# Nanobody design against the REDY-like protein HapK

The target is the REDY-like protein HapK from Pontixanthobacter.

Target sequence: MAALIIKYQLADGVTRDQFEDWVKTKDQPAMRSLSRVESFETYRVSGLLIGEGQPSVAYVEMFDIPDLDGFTGEDMPGELVQGVMGEFMGLVKDPEFLIAEKV

Starting nanobody, numbered sequentially along the chain: QVQLVESGGGLVQAGDSLRLSCAASGRTIDDYTMAWFRQAPGKEREFVAAIIILLGSTYYADSVRGRFTISKDNAKNTVNLRMNSLKSEDTAIYYCAASTKFLFRPLLREELFDYWGQGTQVTVSS

Structure prediction before any mutation:
């Protein structure tokens, strides 16, 4: 089952409260409205379980998208996803977009 | 709303290198997907290389991978295509293109790019 995993830091000057308000009011409602998105969750990374120092990322997002080809071919070029992506890119830095399979 | 002007084309020998530049004006290209396409005589225009500016992610057609490098110059609001080990098959008009969408494979198709330059001729002689 295909998943999209995105991990990132916040852009300079963006607070957790600012970002999480956007997530709750814009990102999640928009992305969850897409029929190909079966679930979408955003996790704030609070620390390392093992090791010292800071986590390498501030947030991890997980999409459950069984039809990933349909999502990338039809949803991603659309206005809704492109609009949300544009706002996202203004709020984060160093995003990594990962395609994953549940094992 | 963005204007694109290509430069750097010309006549070169096989094996030579050439650097194309695409100067953007009217707006910064920071949140654009920028690409190069090319059209050889009698052929359809084909994708060459692209960069999603905000991500730094680059994509190349198989025919040019390892020989061509796309890059951005933030200070000049330009995108460059460095073409090494040129072959006669690389002879074409090269076009710079831009989209406000975040485009990657399989979305690197000419119909999704809204802004185009006039093109610059590259001719590679043997």

All structures and changes in binding here are computed predictions, not laboratory measurements.

## 1. L54Y, F104P, E111G

The candidate with L54Y, F104P and E111G scores below its parent, the starting nanobody, which is kept. In the parent, L54 in CDR2 rests on target M89, F104 in CDR3 lies against target T72 and M76, and E111 has no steady contact. The candidate cannot be placed reliably on the target, so its contacts offer no explanation.

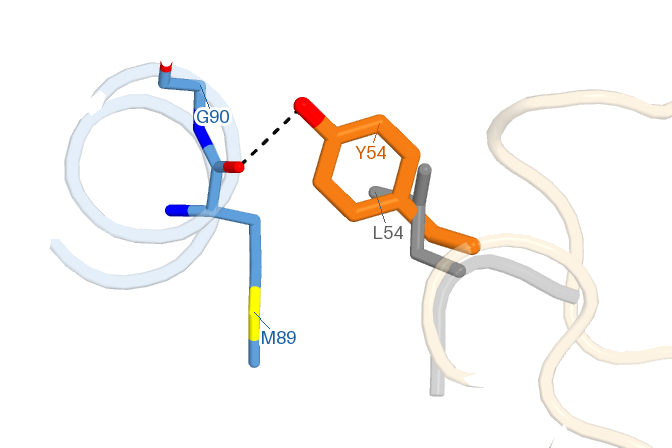
L54Y beside target M89 and G90, with the old side chain gray, the new one orange and target residues blue. Each close-up shows one of several predicted models, with close polar atoms joined by dashes; some don't hold up in repeat predictions, and the text doesn't count them.

## 2. L54Y, F104P, R109H

With L54Y, F104P and R109H, predicted affinity is again lower than the parent's. Binder R109 has no lasting contact to lose. The binding geometry is uncertain, leaving open how the tyrosine meets target M89 or the proline meets target M76.

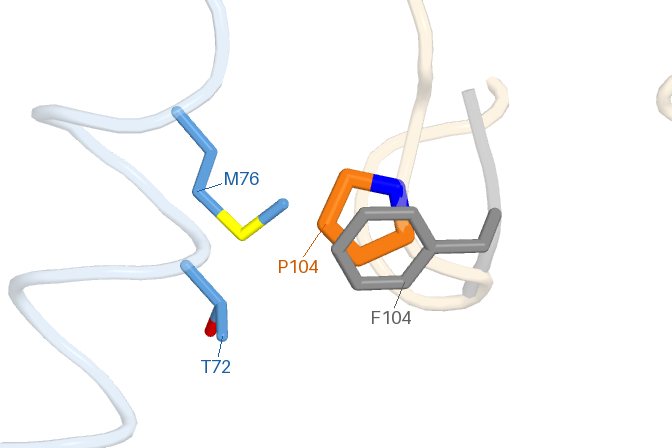
F104P beside target T72 and M76.

## 3. L55Y, K101G, F104L

Together, L55Y, K101G and F104L are predicted to weaken binding. The parent's L55, in CDR2, sits on a nonpolar patch of target M89, P95 and F97. Its K101, in CDR3, hydrogen-bonds to the backbone of target P77 and leans on target Q82. No dependable arrangement emerges, but glycine cannot supply lysine's reach, and tyrosine may fit the patch less well.

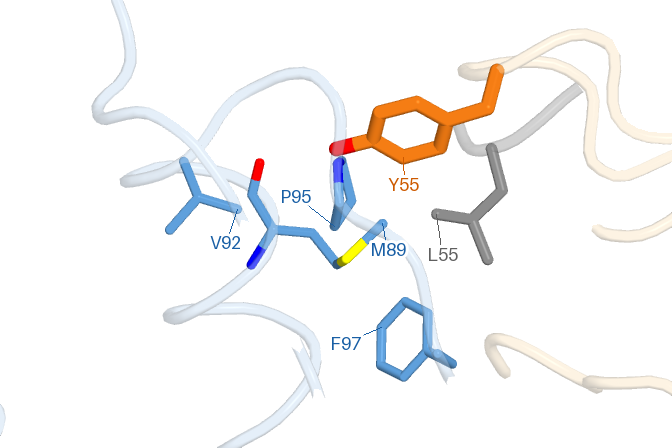
L55Y among target M89, V92, P95 and F97.

## 4. K101M, F102N, F104M

K101M, F102N and F104M make a much poorer predicted binder. In the parent's CDR3, F102 covers target M85, G86 and M89, with a backbone hydrogen bond to target Q82. The new contacts are unresolved. Small, polar asparagine probably suits this methionine-rich helix poorly, and methionine at binder position 101 lacks lysine's hydrogen-bonding tip.

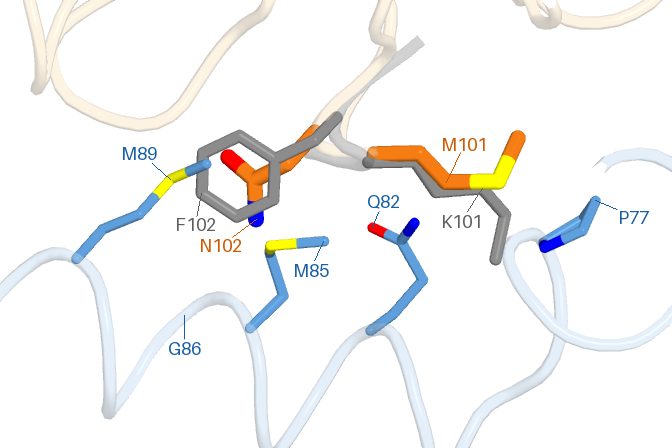
F102N and K101M with target P77, Q82, M85, G86 and M89.

## 5. L54I, F104N, L107E

Predicted affinity falls sharply with L54I, F104N and L107E. The parent's L107, in CDR3, lies over target G73 and P77, which offer no positive charge to balance a glutamate. Asparagine also removes the ring beside target M76, while isoleucine alters the branching beside target M89. Lost nonpolar packing is a plausible cause, though the candidate's placement is unreliable.

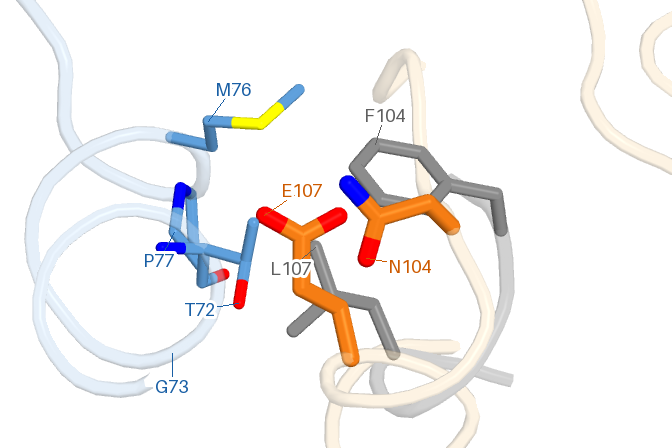
L107E and F104N with target T72, G73, M76 and P77.

## 6. K101L, F102V, F104L

The combination of K101L, F102V and F104L scores far below the parent. It gives up the amine that can bond to target P77 and the rings against target M85 and M76, and it finds no well-defined position. All the new side chains are hydrophobic, which suggests that greasiness alone is not enough here.

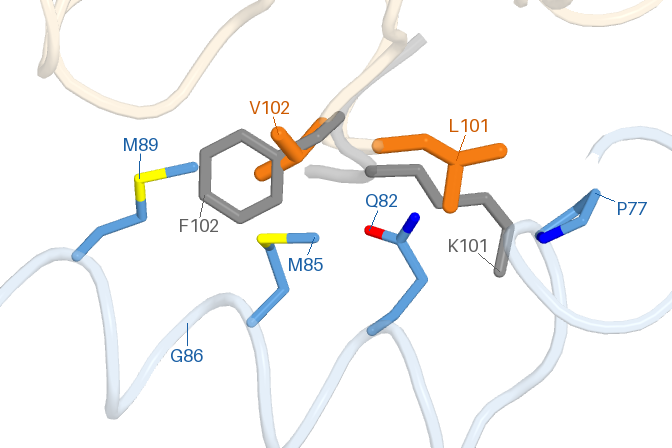
F102V and K101L with target P77, Q82, M85, G86 and M89.

## 7. K101L, F102V, P106S

K101L, F102V and P106S give a poorer predicted binder than the parent, whose P106 in CDR3 only grazes target T72. The drop is smaller than in candidate 6, perhaps because binder F104 remains available to target T72 and M76. However, the serine also differs, and the modelled complex is too uncertain to tell.

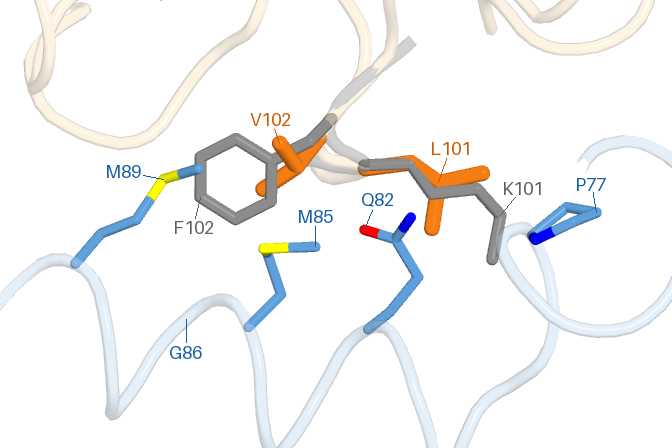
F102V and K101L near target P77, Q82, M85, G86 and M89.

## 8. L54T, K101N, F102V

With L54T, K101N and F102V, predicted affinity is much lower. The binder's side chains shrink where the parent meets target P77, Q82 and M89. Asparagine can donate a hydrogen bond but may be too short to stand in for lysine. Without a trustworthy placement, this remains an inference.

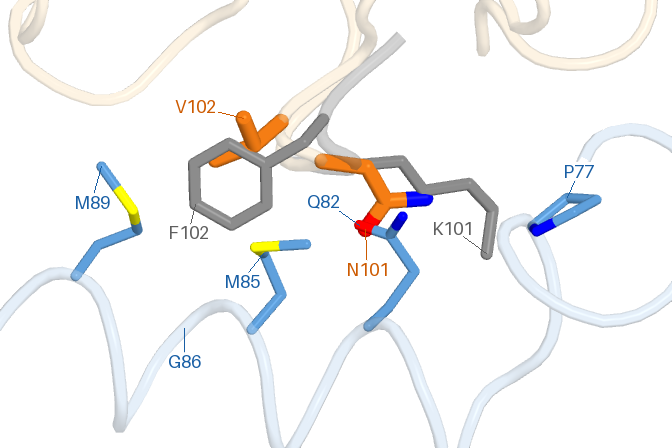
F102V and K101N with target P77, Q82, M85, G86 and M89.

## 9. L54I, F102H, L107F

L54I, F102H and L107F are predicted to weaken binding greatly. Histidine keeps a ring at the position facing target M85 and M89, but a smaller, more polar one. Phenylalanine adds bulk by target G73 and P77, and isoleucine reshapes the CDR2 contact. Any of these could contribute, as the new interface is undetermined.

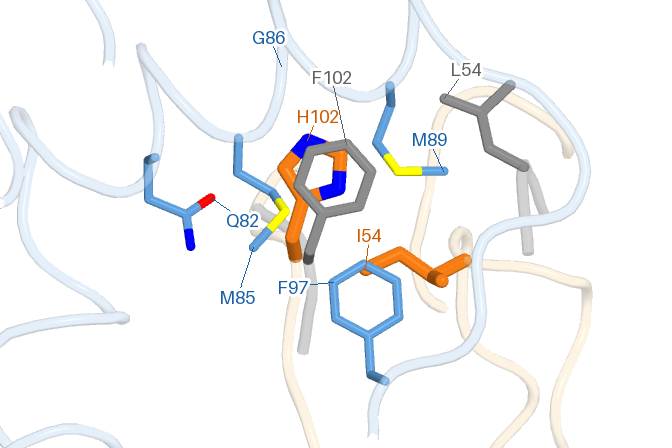
F102H and L54I with target Q82, M85, G86, M89 and F97.

## 10. T100Y, F102H, L107V

The candidate carrying T100Y, F102H and L107V scores far below the parent. Binder T100, in CDR3, only brushes target Q82, and tyrosine needs much more room. Valine shortens the side chain that reaches target P77. No clear binding mode appears, though the histidine shared with candidate 9 is a reasonable suspect.

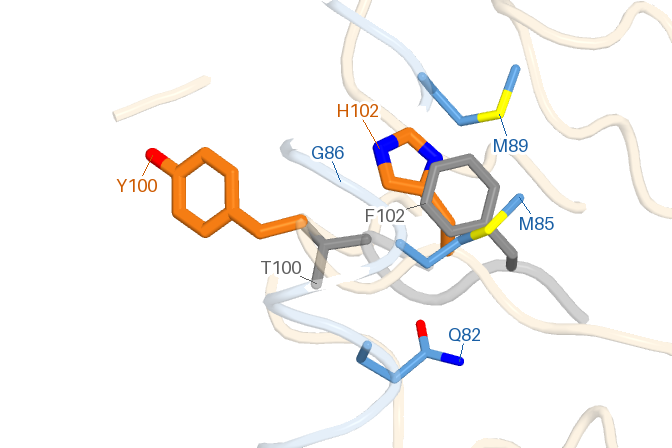
F102H and T100Y with target Q82, M85, G86 and M89.

## 11. F102I, L107Q, L112H

Predicted affinity falls steeply with F102I, L107Q and L112H. The parent's L112, in CDR3, makes no regular contact, so the other replacements seem likelier causes. Isoleucine lacks a flat face to lay over target G86, and glutamine brings polarity toward target P77. Their actual contacts cannot be assigned.

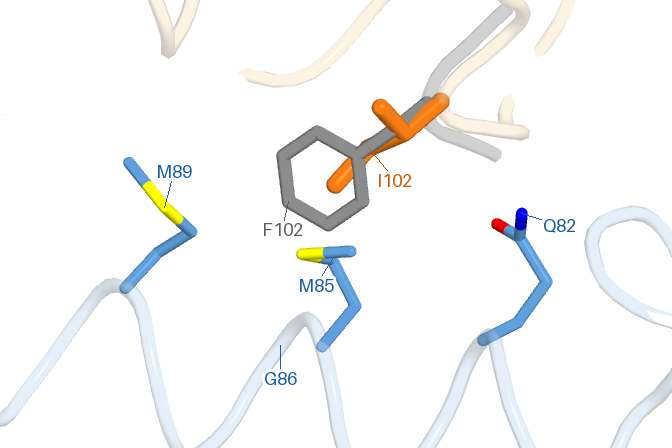
F102I beside target Q82, M85, G86 and M89.

## 12. T100L, F102Y, F104K

T100L, F102Y and F104K yield a far poorer predicted binder, with no settled position on the target. Tyrosine adds only a hydroxyl, but it arrives with a charge beside target M76 and a larger side chain near target Q82. The loss therefore cannot be pinned on the hydroxyl.

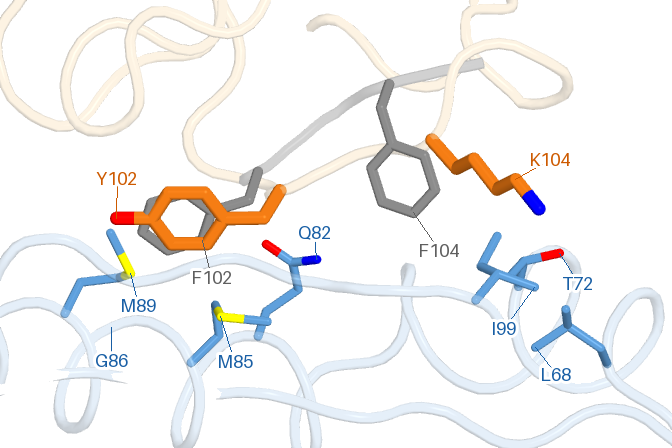
F102Y and F104K with target residues including T72, Q82, M85 and M89.

## 13. F102L, F104L, L107V

After F102L, F104L and L107V, predicted affinity is much lower. Each replacement stays nonpolar but trims a side chain that meets the target between T72 and M89. Although the resulting geometry is doubtful, the outcome suggests, as in candidate 6, that size and shape matter.

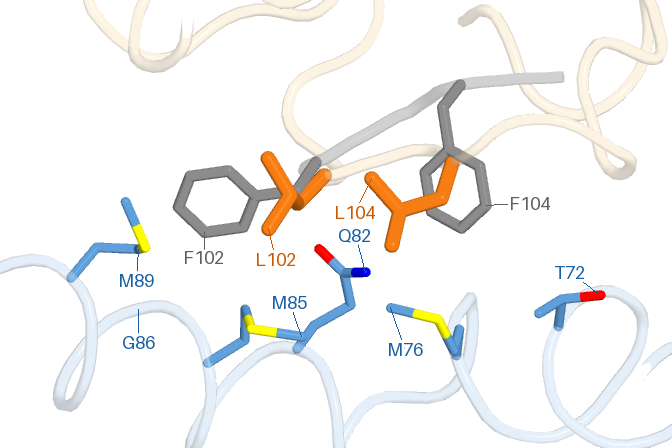
F102L and F104L with target T72, M76, Q82, M85, G86 and M89.

## 14. L55F, K101H, F102W

L55F, K101H and F102W together score far below the parent, which is still the starting nanobody. Larger aromatic groups may crowd the surface around target M89, and histidine may not reach the backbone of target P77. The complex is too poorly defined to check either idea.

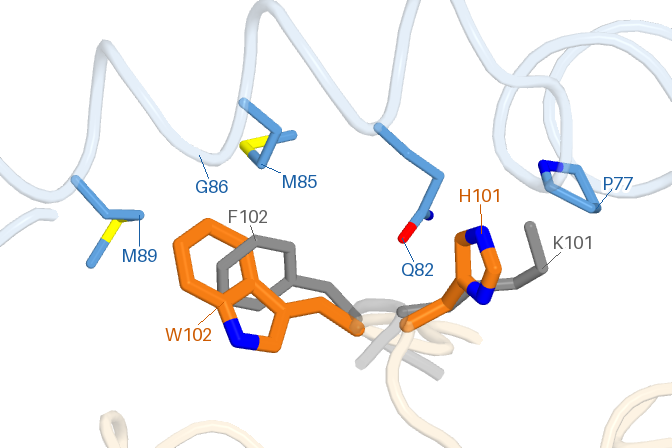
F102W and K101H with target P77, Q82, M85, G86 and M89.

## 15. I29V, L54Y, F104P

I29V, L54Y and F104P make a much better predicted binder, which becomes the parent. Binder Y54 keeps the contact with target M89 and extends to G86, where the absence of a side chain plausibly lets a ring lie close to the helix. Binder P104 holds target M76 but releases T72, and it may stiffen CDR3.

The rest of the loop adjusts. Binder P106 now rests on target T72, and binder F102 leaves target G86 and M89 while gaining M76. Binder K101 trades its hydrogen bond to target P77 for packing against it.

Candidates 1 and 2 contain the same tyrosine and proline yet score below the start. Either V29 in CDR1 helps indirectly, or E111G and R109H are costly, or both. Neither I29 nor V29 touches the target steadily, so contacts do not settle this.

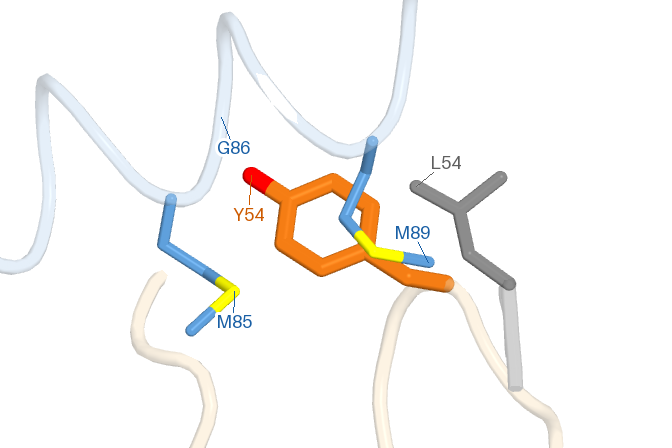
L54Y beside target M85, G86 and M89.

## 16. Y54A, P104V, R109Q

Y54A, P104V and R109Q are predicted to weaken binding greatly, and the parent stays. Binder A54 loses target G86 and scarcely reaches M89. Binder V104 contacts target T72 as well as M76, while binder F102 shifts from target M76 back to M89. Glutamine loses the arginine's faint contact with target G73. Removing the tyrosine ring is the most visible cost, though losing proline's constraint may also matter.

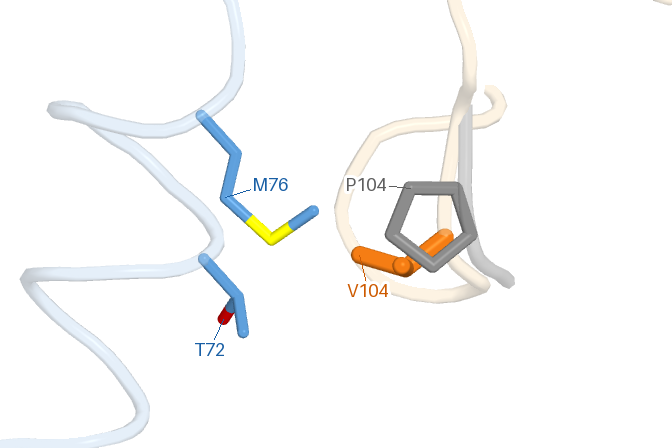
P104V beside target T72 and M76.

## 17. I52G, E110P, D114E

With I52G, E110P and D114E, predicted affinity rises, and the replacements are carried forward. Binder position 52 in CDR2 and positions 110 and 114 in CDR3 make no steady target contact before or after, so contacts do not explain the gain. Glycine's flexibility or proline's rigidity might help the loops present their contacting residues.

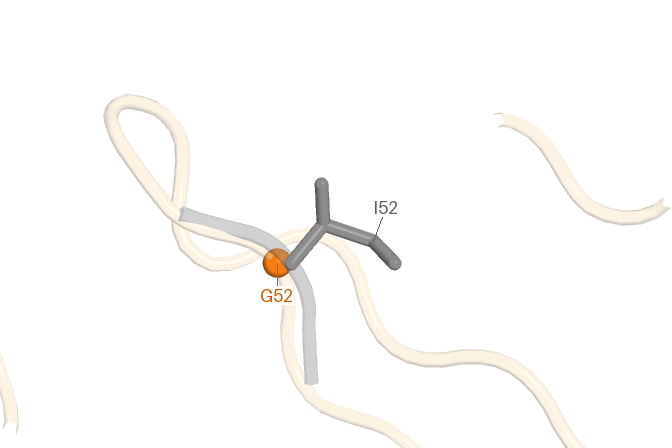
I52G, with no target residue near enough to be drawn.

## The final design and what the predictions favor

Candidate 17 is the best design, carrying I29V, I52G, L54Y, F104P, E110P and D114E. Its predicted affinity is far higher than the starting nanobody's, and its interface is modelled with moderate confidence.

Final sequence: QVQLVESGGGLVQAGDSLRLSCAASGRTVDDYTMAWFRQAPGKEREFVAAIGIYLGSTYYADSVRGRFTISKDNAKNTVNLRMNSLKSEDTAIYYCAASTKFLPRPLLRPELFEYWGQGTQVTVSS

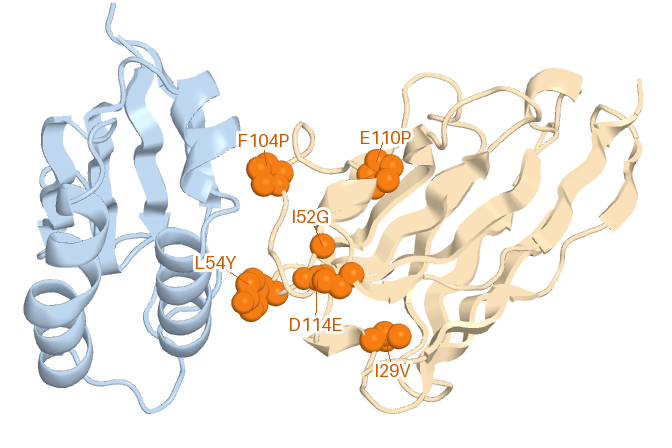
The final complex, with the target pale blue, the binder pale orange and side chains that differ from the start as orange spheres.

The predictions favor closely fitted, largely nonpolar coverage of target M76, M85 and M89. In CDR2, this means a tyrosine ring at 54 over target M85, G86 and M89, and leucine at 55 against target M89, P95 and F97.

In CDR3, they favor a long lysine at 101 along target P77 and Q82, and phenylalanine at 102 on target M76 and M85, with a backbone hydrogen bond to target Q82. A compact proline at 104 meets target M76, and leucine at 107 covers target T72 and P77. Binder Y54 and P104 score well only in designs that also have V29, R109 and E111, so their context appears to matter.

The predictions argue against replacing binder F102, since smaller, larger and more polar substitutes all appear only in poorer candidates. They also discourage changing binder L55, K101 or L107, shrinking position 54, and putting polar or charged groups at 104 or 107. Because every replacement comes in a group, these preferences are inferred from combinations.